# Minibinder variants against Salmonella DagR

A histidine sits near the start of a helix in the target site, flanked by a valine and an aspartate. Its ring offers both a flat surface and nitrogens for hydrogen bonding. The target is the PTS EIIA type-4 domain of the transcriptional regulatory protein DagR from Salmonella typhimurium.

Target sequence: DCGVILIAHGATTATSQAQYVNRVLERELFSAIDMPFEQSVHDTLETLTQMIQTRQYRRLILLVDIGSLIHFGSTISKLFQIDVLLMPNITLTSLLEVGLDLSYETSDLPQLTALLQSKNIPCQLCTPQQENGGKVL

Starting 64-residue minibinder: PNPAETAGMLFSALRAHKAGRLTLDEAKDAIIRIARRNGLDPDVLSQFLYAADDAEERKERAAQ

Predicted starting complex, target first:
Amino acid sequence: DCGVILIAHGATTATSQAQYVNRVLERELFSAIDMPFEQSVHDTLETLTQMIQTRQYRRLILLVDIGSLIHFGSTISKLFQIDVLLMPNITLTSLLEVGLDLSYETSDLPQLTALLQSKNIPCQLCTPQQENGGKVL
Amino acid sequence: PNPAETAGMLFSALRAHKAGRLTLDEAKDAIIRIARRNGLDPDVLSQFLYAADDAEERKERAAQ
């Protein structure tokens, strides 16, 4: 019960990328939230929240194309009391690479985080108890 | 706490502000009351207060 959700700017960007990668993986792994130019950050957060609630995810892998959405990870983690692996600055190439790793392991987000970081793939594990957002600043 | 109910109330306050049924101050007050009643993490509260400010800024920009 781990969600894998891609959020990307553009009317069909996230949907198109998720469909492509899911076809390559032959698995319905990625779900998508498109963020059209006119859609506000809080409208996008509401859509994300509704998806989590409807699907009853107990863990979340959240992939975003632009780092300005990085606060969604900690917000969702604390609101829903679940672990959220946040992956910023995704591209189609990185999405394909990560998709292979996600196909094998979504049950242990700390272990997956360590694996991705060992490959120099930017990601951050957000937990409900984590307060490190501005810790060393 | 019930995450679905809490999220619903927070977004309802934001929608009321967007629709003109609440002023910015009224929406923020509602968000704060919901946060306190449900024991929300301060970071979550801050995110929703930011969302209210952003919505007001967008309304002001559209109205000139």

That histidine, His42, shares its helix with the target's Asp43, Leu45 and Glu46, while another helical stretch contributes Thr75, Lys78, Leu79 and Phe80. All structures and outcomes here come from computation rather than experiment. Each variant is made from the incumbent, the best design so far, and mutations always refer to the binder.

## 1. D41W and V44L

The binder's loop residue Asp41 forms a salt bridge with target Lys78, and Val44 in helix 3 rests against target Lys78 and Leu79. The variant with D41W and V44L is predicted to be a worse binder than the incumbent, here the starting design.

The modelled complex is too uncertain to reveal new contacts. Losing a charge pair while adding bulk near Lys78 may be responsible.

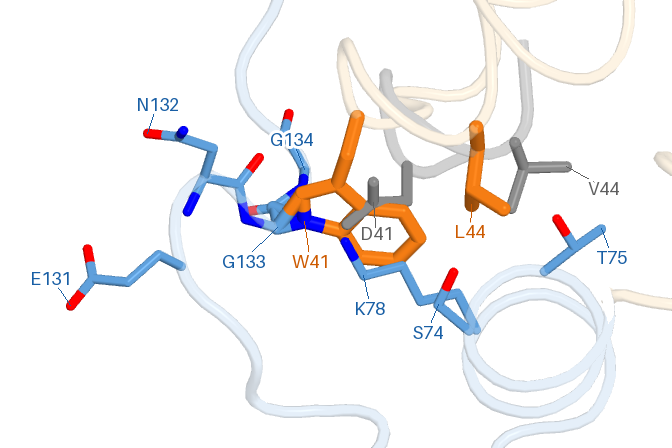
D41W and V44L near target Thr75, Lys78 and Glu131, with old side chains gray, new ones orange and target residues blue. Only one of the repeated predictions is pictured each time, with dashes for its possible hydrogen bonds; the description keeps to bonds found in a majority of the models.

## 2. F11E and D43Q

Phe11 in binder helix 1 lies across target Leu45, Glu46 and Thr49, and Asp43 in binder helix 3 pairs with target Lys78. Carrying F11E and D43Q, the binder underperforms the incumbent in predicted binding.

No reliable placement emerges. Plausibly, glutamate is repelled by target Glu46, while neutral glutamine cannot keep the salt bridge.

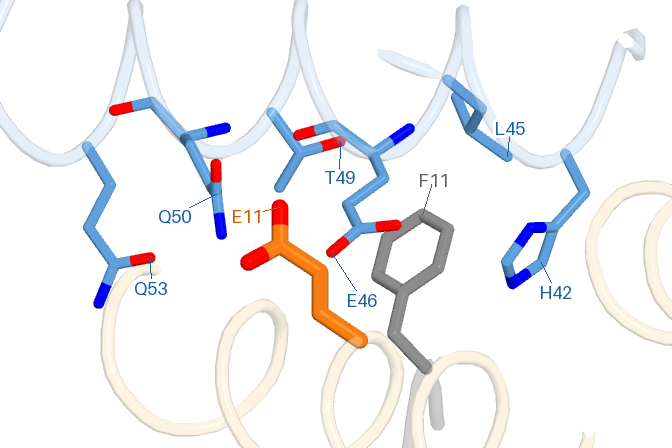
F11E beside target His42, Leu45, Glu46 and Thr49.

## 3. D41W and R58Y

D41W again replaces the loop's partner for target Lys78, and R58Y replaces a helix 3 arginine that touches target Ser40. The computed affinity trails that of the incumbent.

The binding geometry is unresolved. Both variants with Trp41 lose, suggesting that the loop tolerates so large a ring poorly, though neither tests it alone.

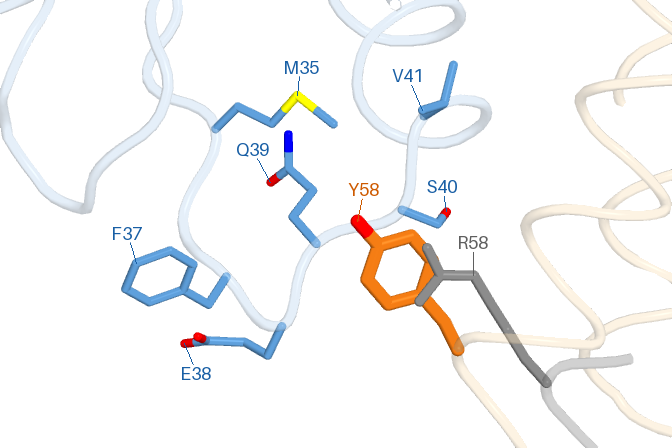
R58Y near target Phe37, Glu38, Gln39 and Ser40.

## 4. K18R and A55D

Lys18 in binder helix 1 makes a salt bridge to target Asp43, while Ala55 in helix 3 only grazes target His42. The binder bearing K18R and A55D is expected to stick far better than the incumbent, and takes its place.

Arg18 keeps the salt bridge, lies against His42 and hydrogen-bonds to target Ser40 and His42. Asp55 also touches and hydrogen-bonds to His42. Elsewhere, binder Phe11, Gln47 and Tyr50 reach target His42, Phe72 and Val41, respectively. Engaging the histidine from both helices probably explains the gain, although each mutation's share is unknown.

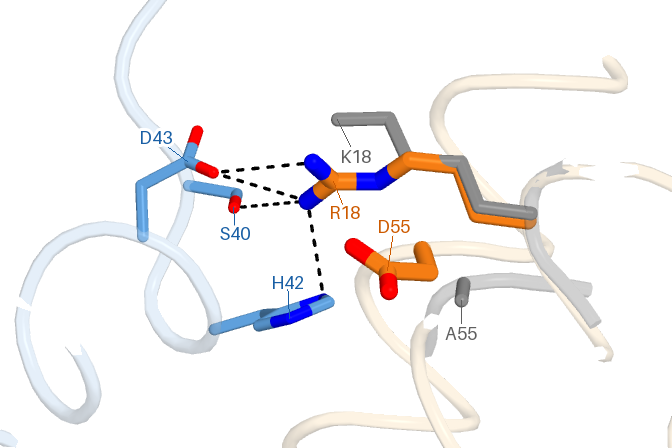
K18R and A55D with target Ser40, His42 and Asp43.

## 5. A51L and E56Q

In binder helix 3, Ala51 touches target His42, and Glu56 has no lasting contact with the target. Under A51L and E56Q, predicted binding improves, and both mutations carry forward.

Leu51 covers target Val41 as well as His42, while Gln56 stays off the interface. Binder Asp54 and Arg58 lose hydrogen bonds to the target backbone. Extra nonpolar burial may outweigh that loss, but removing a negative charge could also help against this acidic stretch.

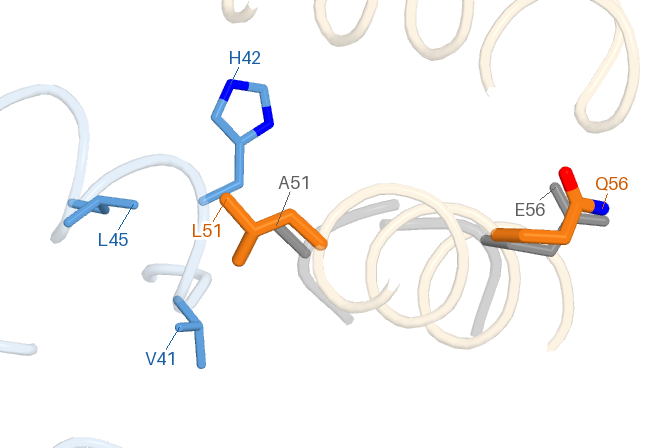
A51L and E56Q with target Val41, His42 and Leu45.

## 6. P3W and D43E

Pro3 in binder helix 1 rests on target Phe80. Binder Asp43 now hydrogen-bonds to target Ser74 besides pairing with Lys78. Together, P3W and D43E seem to diminish modelled affinity.

Trp3 spreads over target Leu79, Phe80 and Gln81, and Glu43 keeps the aspartate's interactions. However, binder Val44 loses target Leu79, and binder Gln47 loses target Leu45 and Phe72. The larger side chains may shift helix 3 out of its seat.

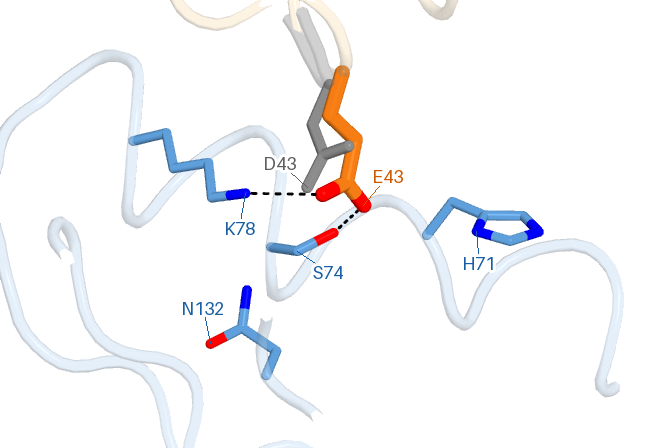
D43E near target His71, Ser74 and Lys78.

## 7. R18H and Y50L

Binder Arg18 engages target Ser40, His42 and Asp43, whereas Tyr50 in helix 3 just brushes target Val41. The variant with R18H and Y50L is computed to be a worse binder than the incumbent.

His18 retains only the hydrogen bond to Ser40, and Leu50 finds no stable partner. A shorter, mostly neutral histidine probably cannot replace arginine's reach and charge, though the lost tyrosine may matter too.

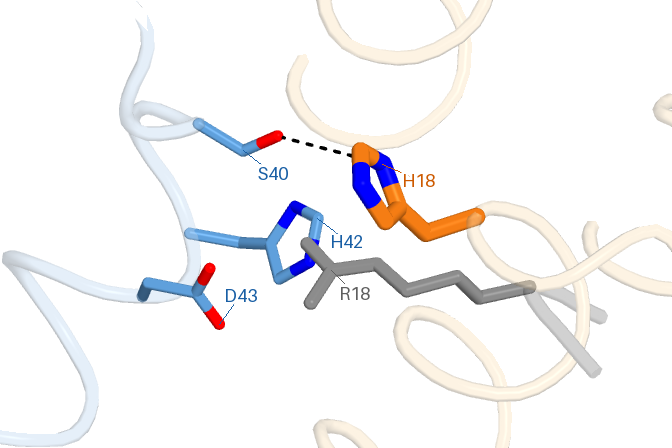
R18H beside target Ser40, His42 and Asp43.

## 8. F11H and R58S

Binder Phe11 covers target His42, Leu45, Glu46 and Thr49, and binder Arg58 leans on target Ser40. With F11H and R58S, the binder falls far short of the incumbent in predicted binding.

His11 hydrogen-bonds to His42 and Thr49 and still touches Leu45 and Glu46. Ser58 loses hold of the target, and binder Arg18 no longer lies against His42. The cost could come from the more polar ring, the missing arginine at position 58, or both.

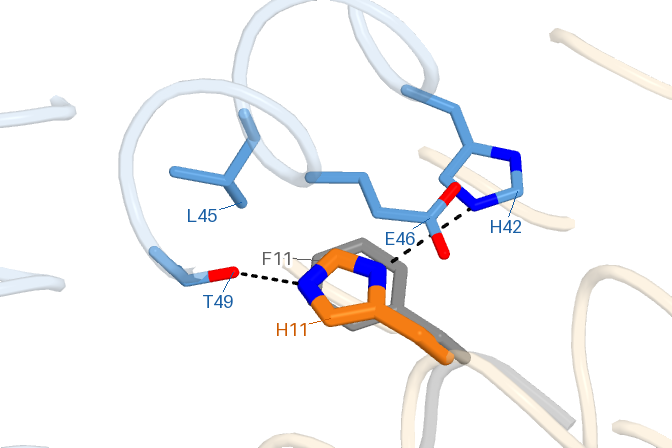
F11H among target His42, Leu45, Glu46 and Thr49.

## 9. F11N and D43H

F11N removes the same phenyl ring from the target's His42 helix, and D43H replaces the binder's link to target Ser74 and Lys78. The predicted affinity roughly equals that of the incumbent, which stays.

Asn11 hydrogen-bonds to target His42 and Thr49 and touches Glu46, but gives up Leu45. His43 hydrogen-bonds to target Ser74 and Thr75 and also contacts Lys78 and Asn132. Either position 11 tolerates a small polar residue, or the broader contact of His43 offsets a loss there.

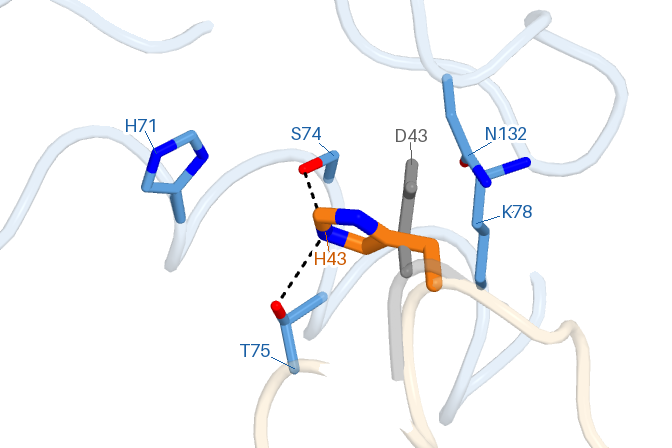
D43H with target Ser74, Thr75, Lys78 and Asn132.

## 10. A19S and Q47N

Ala19 in binder helix 1 makes no sustained target contact. Gln47 in helix 3 spans target Leu45, Phe72 and Thr75, hydrogen-bonding to the threonine. The binder bearing A19S and Q47N is expected to stick far worse than the incumbent.

Ser19 remains unengaged. Asn47 hydrogen-bonds to target His71 and Thr75 but leaves Leu45 and Phe72. Glutamine's extra methylene probably lets it bridge the target helices, although an effect of Ser19 on the fold cannot be excluded.

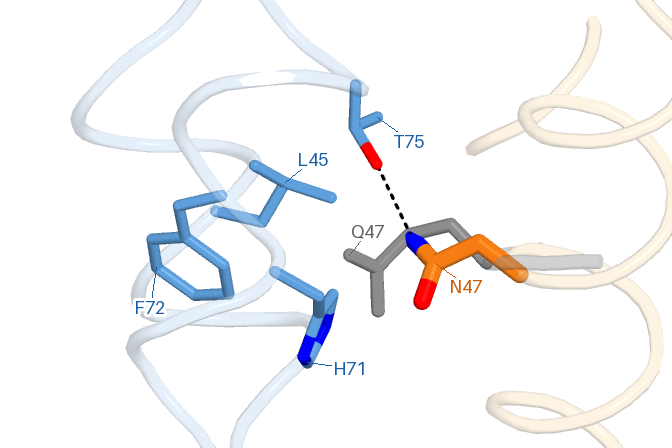
Q47N among target Leu45, His71, Phe72 and Thr75.

## 11. A4P and D41H

Ala4 in binder helix 1 touches target Gln53. Binder Asp41 pairs with target Lys78 but also lies near the like-charged target Glu131. Under A4P and D41H, computed binding improves slightly, making this variant the incumbent.

Pro4 skims target Gln53 and Phe80, His41 stays against Lys78, and binder Tyr50 reaches target Ser68. Neither binder position 41 nor 43 now forms a salt bridge to Lys78. Relief of repulsion from Glu131, or proline stiffening the start of the helix, may narrowly compensate.

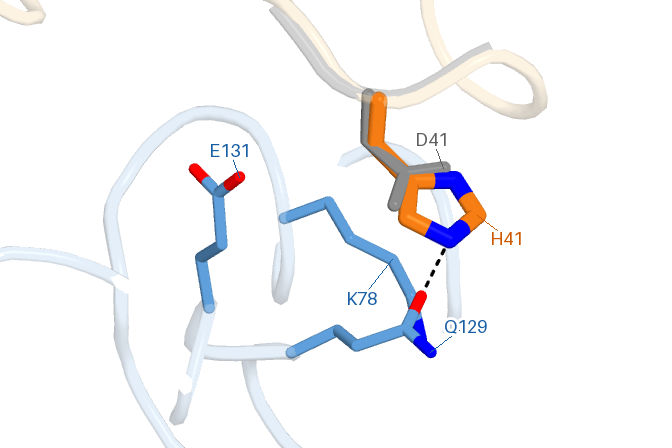
D41H near target Lys78, Gln129 and Glu131.

## 12. P3M and H41E

Binder Pro3 sits on target Phe80, and binder His41 on target Lys78. P3M and H41E appear to diminish predicted affinity sharply.

Met3 touches target Leu79 and Phe80, and Glu41 still contacts Lys78. Binder Asp43 regains its salt bridge but loses target Ser74, while binder Val44 and Gln47 lose target Leu79 and Leu45, respectively. Similar packing losses accompany P3W, so bulk at position 3 may disturb the fit. The contacts do not readily explain the size of the drop.

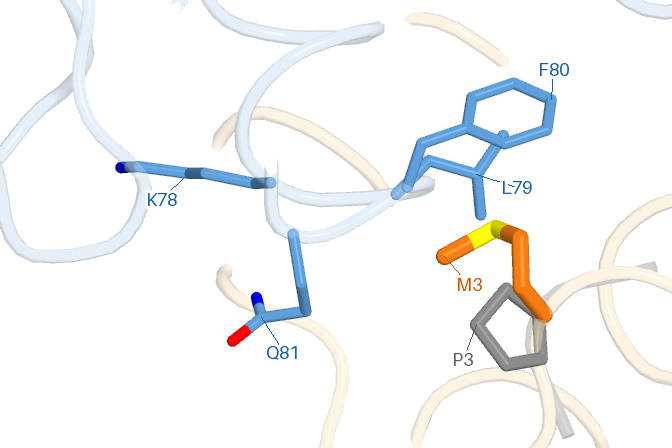
P3M beside target Leu79, Phe80 and Gln81.

## 13. R18T and H41Y

R18T shortens the side chain that holds target Ser40, His42 and Asp43, and H41Y enlarges the ring against target Lys78. This variant is predicted to be a worse binder than the incumbent.

Thr18 hardly reaches His42, and Tyr41 contacts target Val136 instead of Lys78. As with R18H, losing arginine's polar network is a likely cause, though the tyrosine may contribute.

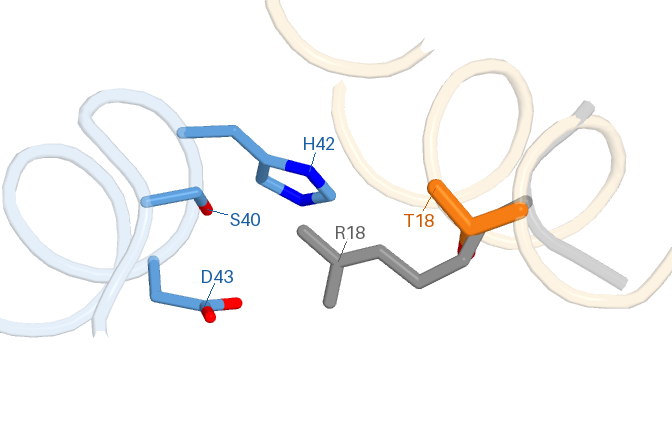
R18T with target Ser40, His42 and Asp43.

## 14. F11L and F48L

Binder Phe11 and helix 3 residue Phe48 both touch target Leu45, with Phe11 also covering His42, Glu46 and Thr49. Carrying F11L and F48L, the binder greatly underperforms the incumbent in modelled binding.

There is no dependable structure to inspect. Shrinking both rings at once may leave a gap around Leu45 or unsettle the binder's own fold.

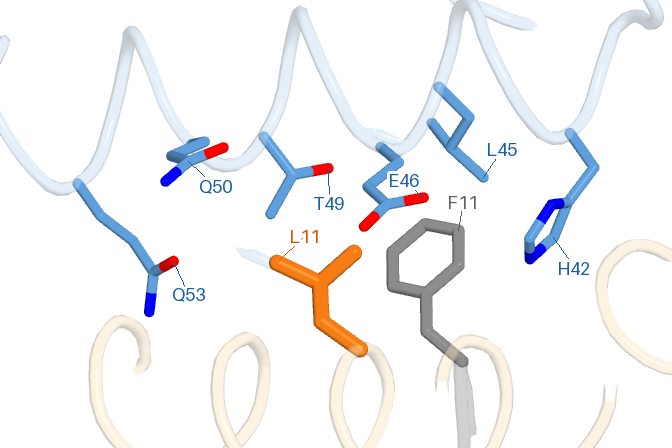
F11L near target His42, Leu45, Glu46 and Thr49.

## The best design and what the target wants

Variant 11 is the best overall, with predicted binding far better than that of the start. It carries A4P, K18R, D41H, A51L, A55D and E56Q.

Final sequence: PNPPETAGMLFSALRAHRAGRLTLDEAKDAIIRIARRNGLHPDVLSQFLYLADDDQERKERAAQ

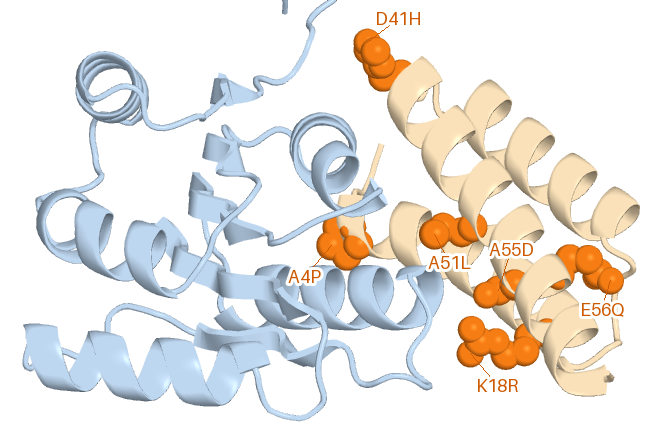
The final complex, with the target pale blue, the binder pale orange and side chains that differ from the start as orange spheres.

The predictions favor surrounding target His42 with both polar and nonpolar partners. On the binder, this means a long, positive Arg18 that also reaches target Ser40 and Asp43, a hydrogen-bond acceptor in Asp55, and leucines at positions 14 and 51. Alongside them, binder Arg15 pairs with target Glu46, and binder Arg58 hydrogen-bonds to the backbone of target Phe37 and Glu38.

Around target Leu45, the favored arrangement has phenylalanines at binder positions 11 and 48, with Gln47 reaching across to target Phe72 and Thr75. Asn11 does about as well when paired with His43. Toward target Lys78, Leu79 and Phe80, the predictions favor compact Pro3 and Val44, with His41 in the loop, and a salt bridge to Lys78 appears dispensable.

Because every mutation comes paired with another, warnings about single positions are inferences. With that caveat, the predictions argue against shortening binder residues 18 or 47, enlarging residue 3, replacing Arg58, exchanging both phenylalanines for leucine, putting glutamate at position 11, or putting tryptophan, tyrosine or glutamate at position 41.